# Mutational note: a nanobody against a GRAM domain-containing protein from Bacillota

Target, a GRAM domain-containing protein: MKSFVCSLCHNGILGGGLYLDSQSLTYKANKLTVDKKYRNLVLPMQEIKEISWKWVVFPIATVNMKNGELYKFVIFNKSRFAKWFQEYSR

Starting nanobody: QVQLVESGGGLVQAGGSLRLSCAASGFTISNKFNAWYRQAPGKEREWVAAISSYDGITRYADSVKGRFTISRDNAKNTVYLQMNSLKPEDTAVYYCNVYTFDSDGDEISYWGQGTQVTVSA

Here is the predicted structure of the unmutated complex.
């Protein structure tokens, strides 16, 4: 399992941790004031269609799920994340 | 109502210093990206510095690294740009920017009106 400093882009830019293994990509919020749905987001690797990137002033990943849902994260170490995501997604 | 008000611009000799302030009202800046941009006459607006939400991770354009420092005072809901070792090339209107996302994940960008910085040789 690999961990990354990240923020969720949802009604603000919400600080947290991003945890990656072969089964899932999991976001955990730093603060309990984050909506319950978004405090602990588990995204199964099998349900991720693709990840696309946009640079504003920090790297923003858009995780596109097979069901059409989109989740946006600021992932400060883009290159390290992209490396391990490729390794775990086979 | 969201408002960003820049202050602290002015005329300064090369080698001098200025501190810009951007006071935000109507929203909290600590859970958003805060940035400074600048636009010189006849040029496109360019990014200068940014500070991330909560973690305070900073980034700078190469042209200002080591000379400019972005900071944020969450209690005052204010972003600062400390500009040291100013050069005539730093002459521009400086804009405060706050960048965030809504509950649908759509991007929202707020801009101040700008403050003039003029650096004389």
């Amino acid at each position: 399992m690999k961990s990354f400093v990240c923020s969720l882009c949802h009604n603000g830019i919400l600080g947290g941790g991003l945890y990656l293994d072969s089964q899932s990509l999991t976001y955990k919020a730093n603060k309990l004031t984050v909506d319950k749905k978004y405090r602990n987001l588990v995204l199964p690797m099998q349900e991720i269609k693709e990840i696309s990137w946009k640079w504003v002033v920090f790297p923003i990943a858009t995780v596109n799920m097979k069901n059409g849902e989109l989740y946006k994260f600021v992932i400060f170490n883009k290159s390290r994340f992209a490396k391990w995501f490729q390794e775990y997604s086979r | 109502q969201v408002q960003l008000v820049e202050s602290g611009g002015g005329l300064v000799q090369a080698g001098g210093s200025l501190r810009l302030s951007c006071a935000a009202s109507g929203f909290t800046i600590s859970n958003k990206f805060n940035a400074w941009y600048r636009q010189a006459p006849g040029k496109e607006r360019e990014w200068v510095a940014a500070i991330s939400s909560y973690d305070g991770i900073t980034r700078y354009a190469d042209s200002v690294k080591g000379r400019f420092t972005i900071s944020r005072d969450n209690a005052k809901n204010t972003v600062y740009l400390q500009m040291n070792s100013l050069k005539p090339e730093d002459t521009a209107v400086y804009y405060c920017n706050v960048y965030t996302f809504d509950s649908d994940g759509d991007e929202i960008s707020y801009w101040g009106q700008g403050t003039q910085v003029t650096v004389s040789a």

The structures and binding outcomes described here were all generated by computational prediction, and none was measured in an experiment. Residues in both chains are numbered sequentially from the first residue shown, not by an antibody scheme.

## CDR2 and CDR3 across the target surface

The first mutant carried Y54L in CDR2. Introducing Y54L was predicted to raise binding to the target, by a plain margin, and the mutant became the template. In the starting nanobody, the Y54 side chain lay against the target's K31. L54 gave up that contact and instead rested on the target's G15 and F76. A plausible reason is that a compact, apolar leucine suited the aromatic face of F76 better than a polar-tipped tyrosine suited a charged lysine.

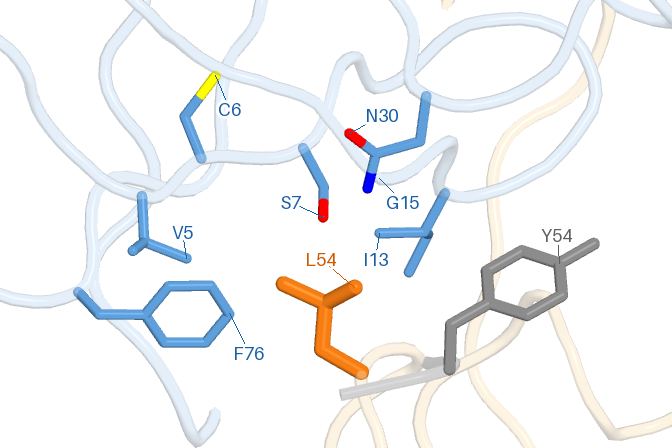
Close-up of the Y54L mutation in CDR2, with the old side chain in gray, the new one in orange and target residues including G15 and F76 in blue. In every panel, a dashed line is a polar contact in that particular model; the discussion ignores those that don't recur across predictions.

The next mutation was F101Y, in CDR3. What F101Y produced, where the target was concerned, was essentially unaltered predicted binding, so the template stayed as it was. F101 was seated among the target's C9, I13, I60 and the K72 side chain, with a backbone-to-backbone hydrogen bond to G12. Y101 kept most of this but lost its contact with I60, while its backbone gained a second hydrogen bond, to N11. The two side chains share an aromatic ring, which probably explains why the exchange was tolerated.

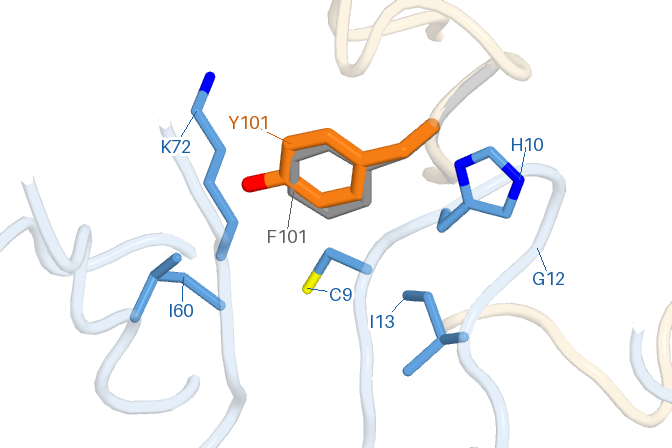
Close-up of the F101Y mutation in CDR3, with target residues C9, G12, I13, I60 and K72 drawn.

Two mutations were then combined, I51T in CDR2 and D102E in CDR3. In the modelling, I51T/D102E appeared to be neutral for binding, and the template was kept. Residue 51 made only marginal contact with the target's F58, whether isoleucine or threonine. Residue 102 met the target through its backbone, hydrogen bonded to the backbone of N11, and this persisted with glutamate. The outcome fits a pair of positions where the side chain contributed little, and D102E also preserved the negative charge.

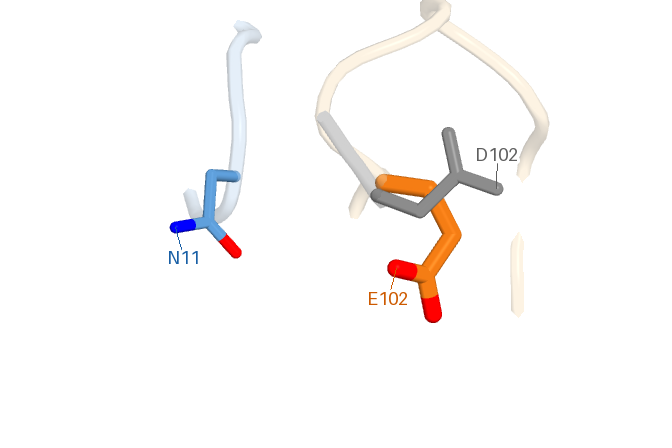
Close-up of the D102E mutation in CDR3, with target residue N11 drawn.

## CDR1, CDR3 and the surroundings of I13

The mutation K32D was placed in CDR1. Under K32D, the predicted affinity of the binder moved sharply downward, and the mutant was dropped. Neither K32 nor D32 had more than a glancing contact with the target's I13, so the direct contacts do not explain so large a drop. The changes appeared in CDR2 instead: S53 lost both its hydrogen bond to the I13 backbone and its packing against I13, and L54 drew away from the target's G15. The swap reversed a charge at the edge of the interface, but how that led to the losses in CDR2 cannot be read from the model.

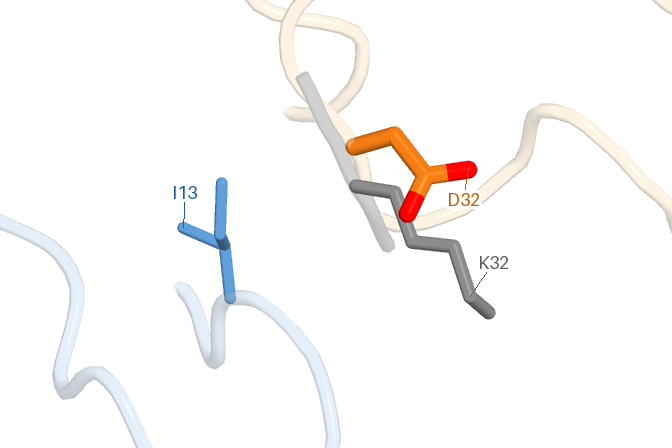
Close-up of the K32D mutation in CDR1, with target residue I13 drawn.

The mutant S103D/G105L changed two positions in CDR3. Its predicted status was affinity retained from the template, which was not replaced. Both original residues had held the target through their backbones, S103 by a hydrogen bond to H10 and G105 by one to K72. D103 was left with only light contact to H10 and N11. L105 exchanged its hydrogen bond for side-chain packing against the target's L70 and K72. The new apolar contact may have offset the lost hydrogen bonds, although the two mutations were not tested apart.

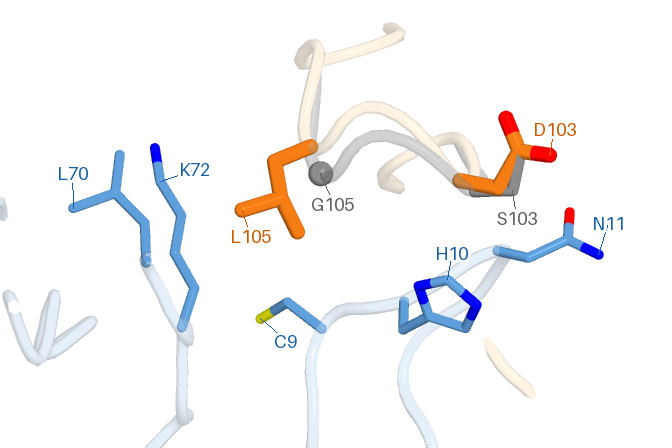
Close-up of the S103D and G105L mutations in CDR3, with target residues H10, N11, L70 and K72 among those drawn.

Next came S53G/I57V, both in CDR2. Against the target, the S53G/I57V variant was predicted to perform far worse than the template, and it was not carried forward. The S53 side chain had formed a hydrogen bond to the backbone of the target's I13 and had also lain against that residue, whereas G53 had no lasting contact with the target. The shorter V57 kept F76 but lost F58. Removing the serine side chain removed its hydrogen bond, a likely contributor to the drop, but this pair alone could not divide the blame.

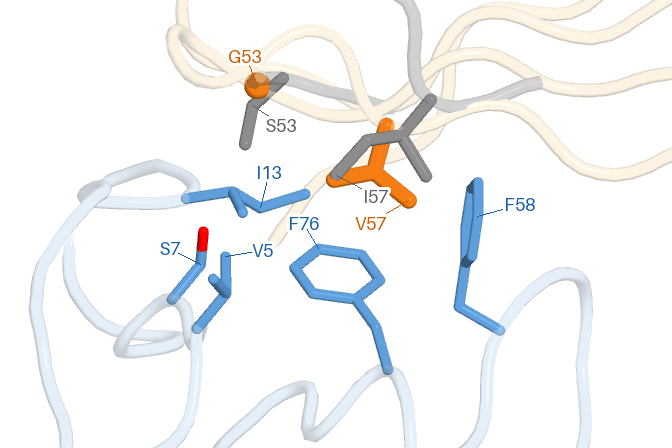
Close-up of the S53G and I57V mutations in CDR2, with target residues I13, F58 and F76 among those drawn.

## CDR3, CDR2 and CDR1 around V56, I13 and F58

The mutation Y99K fell in CDR3. Introducing Y99K was predicted to lower binding to the target, and the template was retained. Both tyrosine and lysine touched the target's V56, so the contact at the site itself survived in name. Elsewhere, W47 of the framework no longer reached V57 and F101 lost K72, while F33 gained I60 and E107 gained V56. One likely factor is that lysine placed a charge beside an apolar valine where an aromatic ring had been.

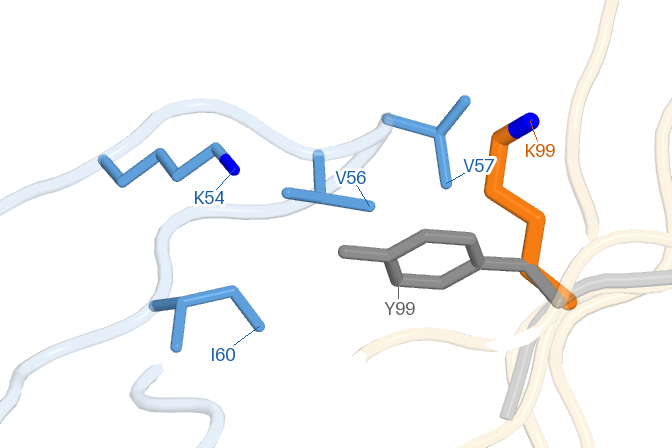
Close-up of the Y99K mutation in CDR3, with target residues K54, V56, V57 and I60 drawn.

A single mutation, S53A, then returned to CDR2. What S53A produced, where the target was concerned, was weaker predicted binding, and the template did not change. A53 still rested against the target's I13 but could not make the side-chain hydrogen bond to its backbone. The backbone hydrogen bond between N31 and I13 also disappeared, as did the contacts of F33 with V57 and L54 with G15. A new salt bridge from D106 to the target's K72 did not make up the difference. With no second mutation present, the result suggests that the serine hydroxyl mattered here.

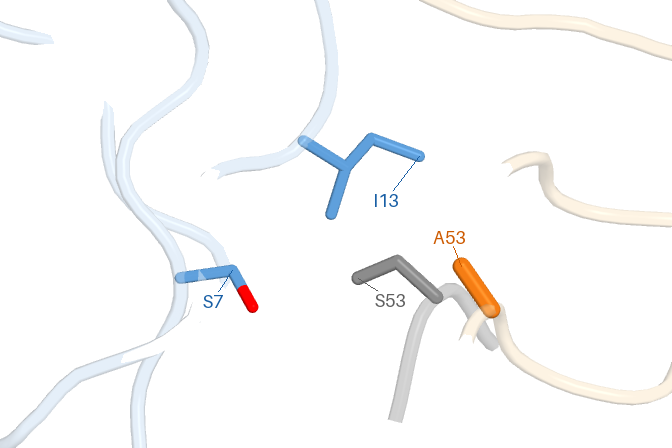
Close-up of the S53A mutation in CDR2, with target residues S7 and I13 drawn.

The mutant F33I/G105A joined a CDR1 change to one in CDR3. In the modelling, F33I/G105A appeared to boost binding by a plain margin, and it became the new template. F33 had touched the target's I13, V57, F58 and V74, while the smaller I33 kept only I13 and F58. A105 retained the backbone hydrogen bond to K72 that G105 had made. By contact alone the mutant had lost ground, so the contacts do not explain the predicted gain, nor do they show which mutation was responsible.

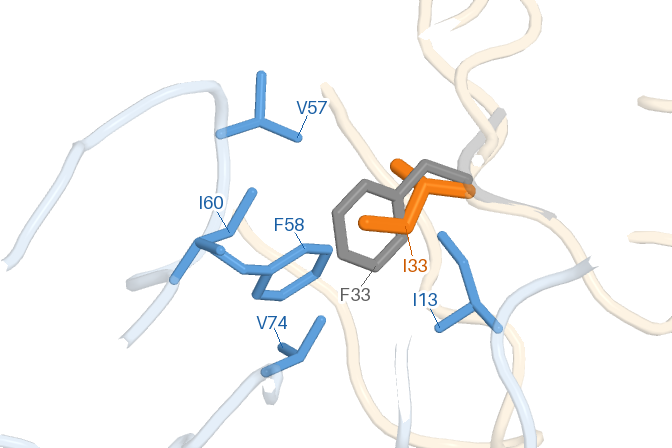
Close-up of the F33I mutation in CDR1, with target residues I13, V57, F58, I60 and V74 drawn.

## The CDR2 face and its CDR3 neighbors

On this template, S52I was introduced in CDR2. Under S52I, the predicted affinity of the binder moved downward, and the mutant was set aside. S52 had sat against the target's F58 and F76. I52 kept both and added I13 and V74, which looks like an improvement at that position. However, the neighboring S53 lost its hydrogen bond to the I13 backbone, and L54 lost G15 and F76. The bulkier side chain probably crowded out contacts that its neighbors had been making.

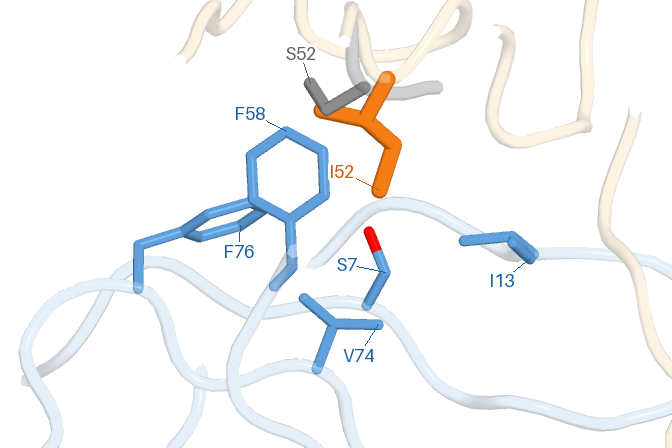
Close-up of the S52I mutation in CDR2, with target residues I13, F58, V74 and F76 among those drawn.

The mutant L54E/F101E put an acidic residue in CDR2 and another in CDR3. Its predicted status was affinity diminished versus the template, which stayed in place. E54 formed a side-chain hydrogen bond to the backbone of the target's G15 and a salt bridge with K31, and E101 formed a salt bridge with K72. In exchange, L54's contact with F76 and F101's contacts with I13 and I60 were gone, along with backbone hydrogen bonds from F101, D102, S103 and A105. The new charge pairs apparently did not repay the loss of apolar contact, though the share of each mutation is unknown.

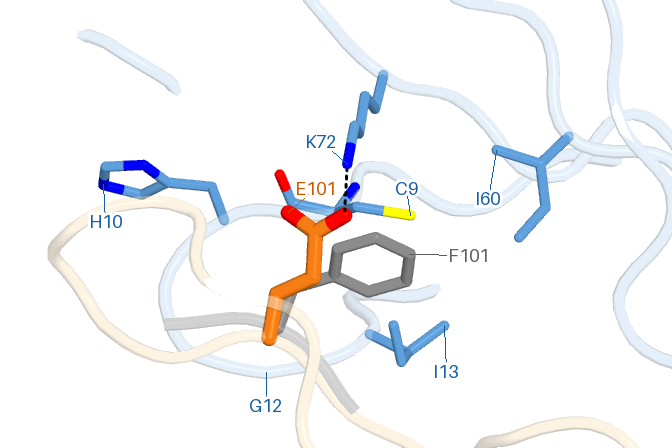
Close-up of the F101E mutation in CDR3, with target residues C9, G12, I13, I60 and K72 among those drawn.

R59K followed, at the end of CDR2. Against the target, the R59K variant was predicted to perform on par with the template, and no replacement was made. R59 had lain against the target's W55 and F58. K59 kept F58 and lost W55, but its side chain gained a hydrogen bond to the backbone of V57. Both residues are long and positively charged, which may be why one could stand in for the other.

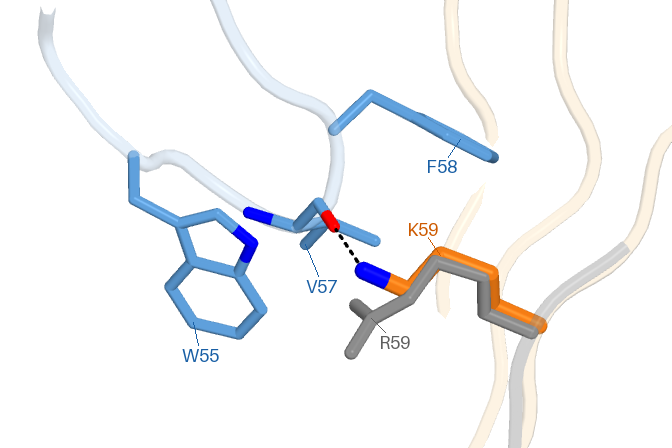
Close-up of the R59K mutation in CDR2, with target residues W55, V57 and F58 drawn.

Two CDR2 side chains were shortened together in L54A/I57V. Introducing L54A/I57V was predicted to lower binding to the target, and the template was kept. A54 held on to F76 but no longer reached G15, while V57 remained against both F58 and F76. The reduced apolar bulk is a reasonable explanation, and the visible loss was at position 54, but the pair did not isolate either mutation.

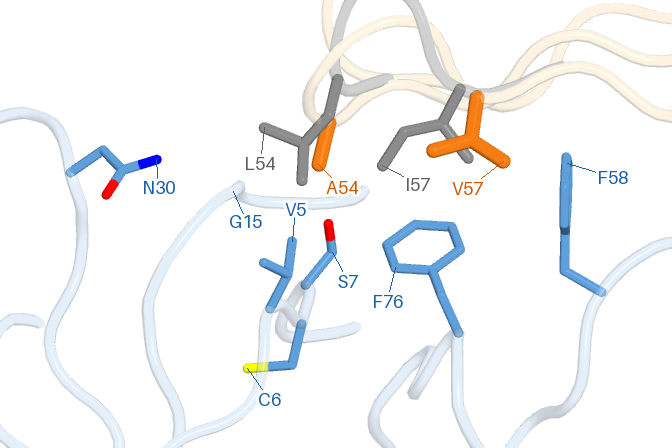
Close-up of the L54A and I57V mutations in CDR2, with target residues G15, F58 and F76 among those drawn.

The mutant I57F/Y99K combined a larger CDR2 side chain with a lysine in CDR3. What I57F/Y99K produced, where the target was concerned, was predicted binding much like the template's, so nothing was carried forward. F57 traded the target's F58 for V5 and stayed on F76. K99 kept V56 but lost the I60 contact that Y99 had made on this template. Backbone hydrogen bonds to N11 appeared from F101 and S103. Y99K alone had fared worse on an earlier template, so either I57F or the altered background may have compensated; the result does not say which.

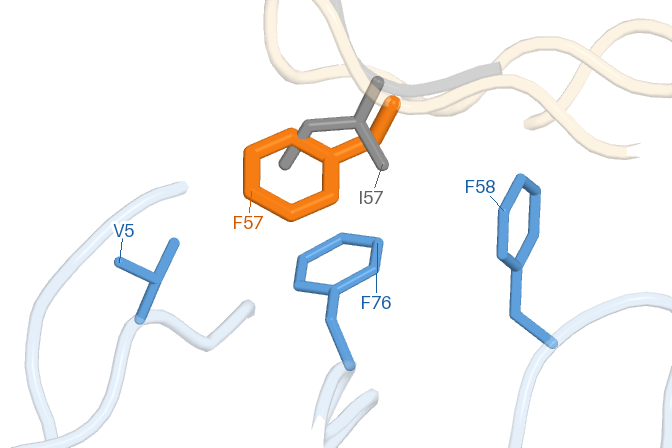
Close-up of the I57F mutation in CDR2, with target residues V5, F58 and F76 drawn.

## CDR1 revisited, then CDR3 and CDR2

At the CDR1 position already changed once, the mutation was now I33L. In the modelling, I33L appeared to compromise binding, and I33 remained in the template. Both side chains touched the target's I13 and F58, and no other contact changed. Leucine and isoleucine are equally apolar and similar in size, differing in where they branch. Shape may therefore have mattered, but the contacts themselves do not account for the result.

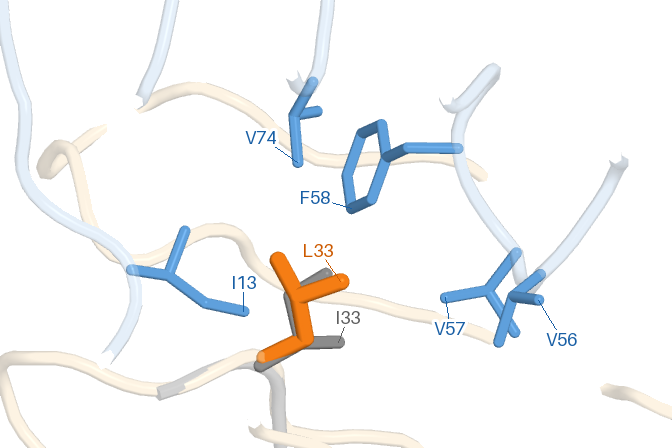
Close-up of the I33L mutation in CDR1, with target residues I13 and F58 among those drawn.

E107L replaced an acidic residue near the end of CDR3. Under E107L, the predicted affinity of the binder moved plainly upward, and the mutant became the template. E107 had formed a salt bridge with the target's K54. L107 gave that up and lay against V56 instead. Y99 also gained contact with V57, and the F101 backbone gained a hydrogen bond to N11. The likely reason is that an apolar side chain suited the valines here better than a charged one, even at the cost of a salt bridge.

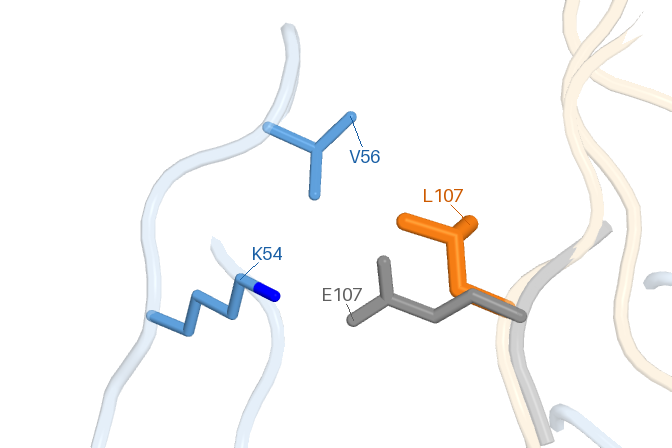
Close-up of the E107L mutation in CDR3, with target residues K54 and V56 drawn.

S52I was then tried again, this time on the template containing L107. The predicted status of S52I was affinity diminished versus the template, which was left unchanged. As before, I52 added the target's I13 and V74 to the F58 and F76 contacts of S52. S53 again lost its hydrogen bond to the I13 backbone, this time with its packing on I13 as well, and L54 lost G15. The repeat supports the same inference, that bulk at position 52 disturbed its neighbors.

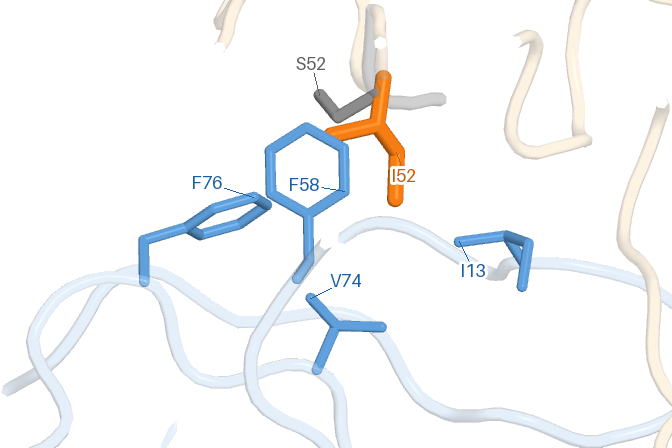
Close-up of the S52I mutation on the later template, with target residues I13, F58, V74 and F76 drawn.

The mutation T100D lay in CDR3. Against the target, the T100D variant was predicted to perform worse than the template, and it was not kept. Threonine and aspartate alike only skimmed the target's G12 and I13, and no other contact was seen to change. A negative charge beside the apolar I13 may have been unfavorable, but the contacts offer no firmer explanation.

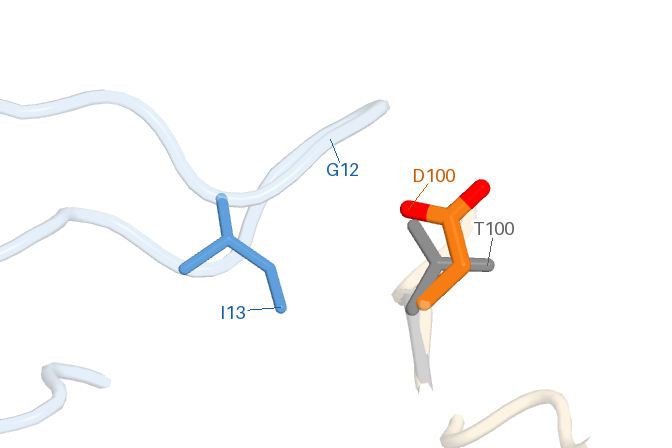
Close-up of the T100D mutation in CDR3, with target residues G12 and I13 drawn.

I51M changed a CDR2 position with little exposure to the target. Introducing I51M was predicted to leave binding to the target intact, and the template stood. Both side chains only brushed the target's F58. Both are also apolar, so a small effect is unsurprising.

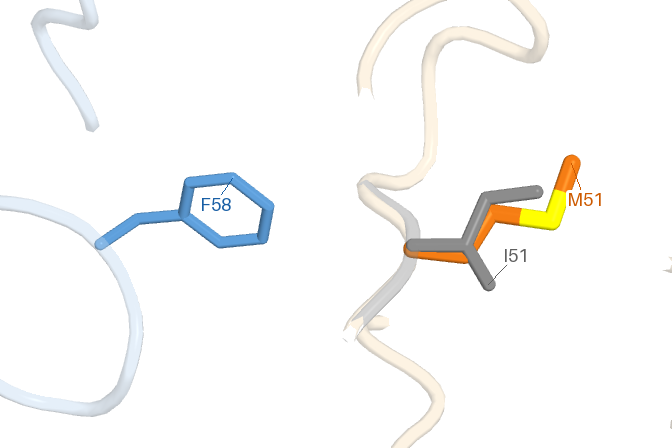
Close-up of the I51M mutation in CDR2, with target residue F58 drawn.

## The final nanobody

The best design overall was the template carrying Y54L, F33I, G105A and E107L. It was predicted to bind far better than the starting nanobody, with a confidently modelled interface.

Final nanobody: QVQLVESGGGLVQAGGSLRLSCAASGFTISNKINAWYRQAPGKEREWVAAISSLDGITRYADSVKGRFTISRDNAKNTVYLQMNSLKPEDTAVYYCNVYTFDSDADLISYWGQGTQVTVSA

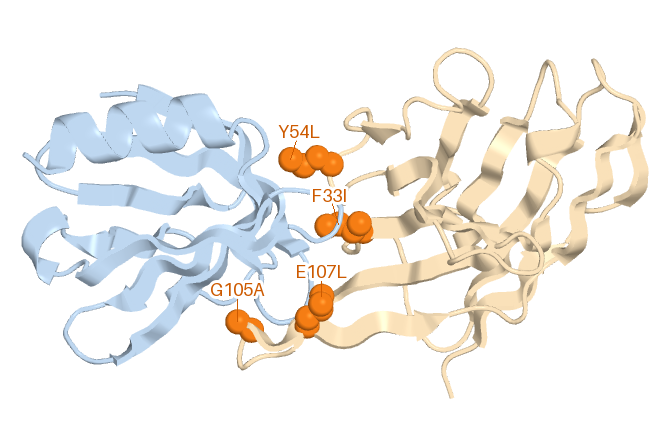
The whole final complex, with the target in pale blue, the binder in pale orange and the side chains that differ from the start shown as orange spheres.

## What this target wants from a binder

The predictions favor a binder that covers the target's apolar patch, formed by I13, V56, V57, F58 and F76, with well-fitted apolar side chains, while the CDR3 backbone pairs with N11, G12 and neighboring residues.

In CDR2, position 54 favored leucine: tyrosine was predicted to be weaker, and alanine and glutamate both appeared in weaker pairs. Position 53 favored serine, whose side chain hydrogen bonded to the I13 backbone. Alanine alone cost affinity, and glycine was part of a much weaker pair. Position 52 favored a small serine, since isoleucine lost on two templates despite adding contacts. At 57, isoleucine remained the safest choice; valine occurred only in losing pairs, and phenylalanine only in a neutral one. Lysine could replace arginine at 59, and position 51 was permissive.

In CDR1, isoleucine at 33 was preferred to leucine, and its apparent advantage over phenylalanine was seen only alongside G105A. Aspartate at 32 was strongly disfavored.

In CDR3, position 101 accepted either aromatic residue tried, while glutamate there belonged to a losing pair. Position 107 favored leucine over glutamate. Tyrosine at 99 was the safer choice, with lysine giving mixed results. Threonine at 100 was preferred to aspartate. Positions 102, 103 and 105 worked largely through their backbones and tolerated some substitution.

The main things to avoid are charges set against the apolar patch, extra bulk at 52 and loss of the serine at 53. Acidic residues were not harmful everywhere, as D102E and S103D both appeared in neutral pairs. Nor was a longer list of contacts a reliable guide: S52I gained contacts and lost predicted affinity, while F33I/G105A did the reverse.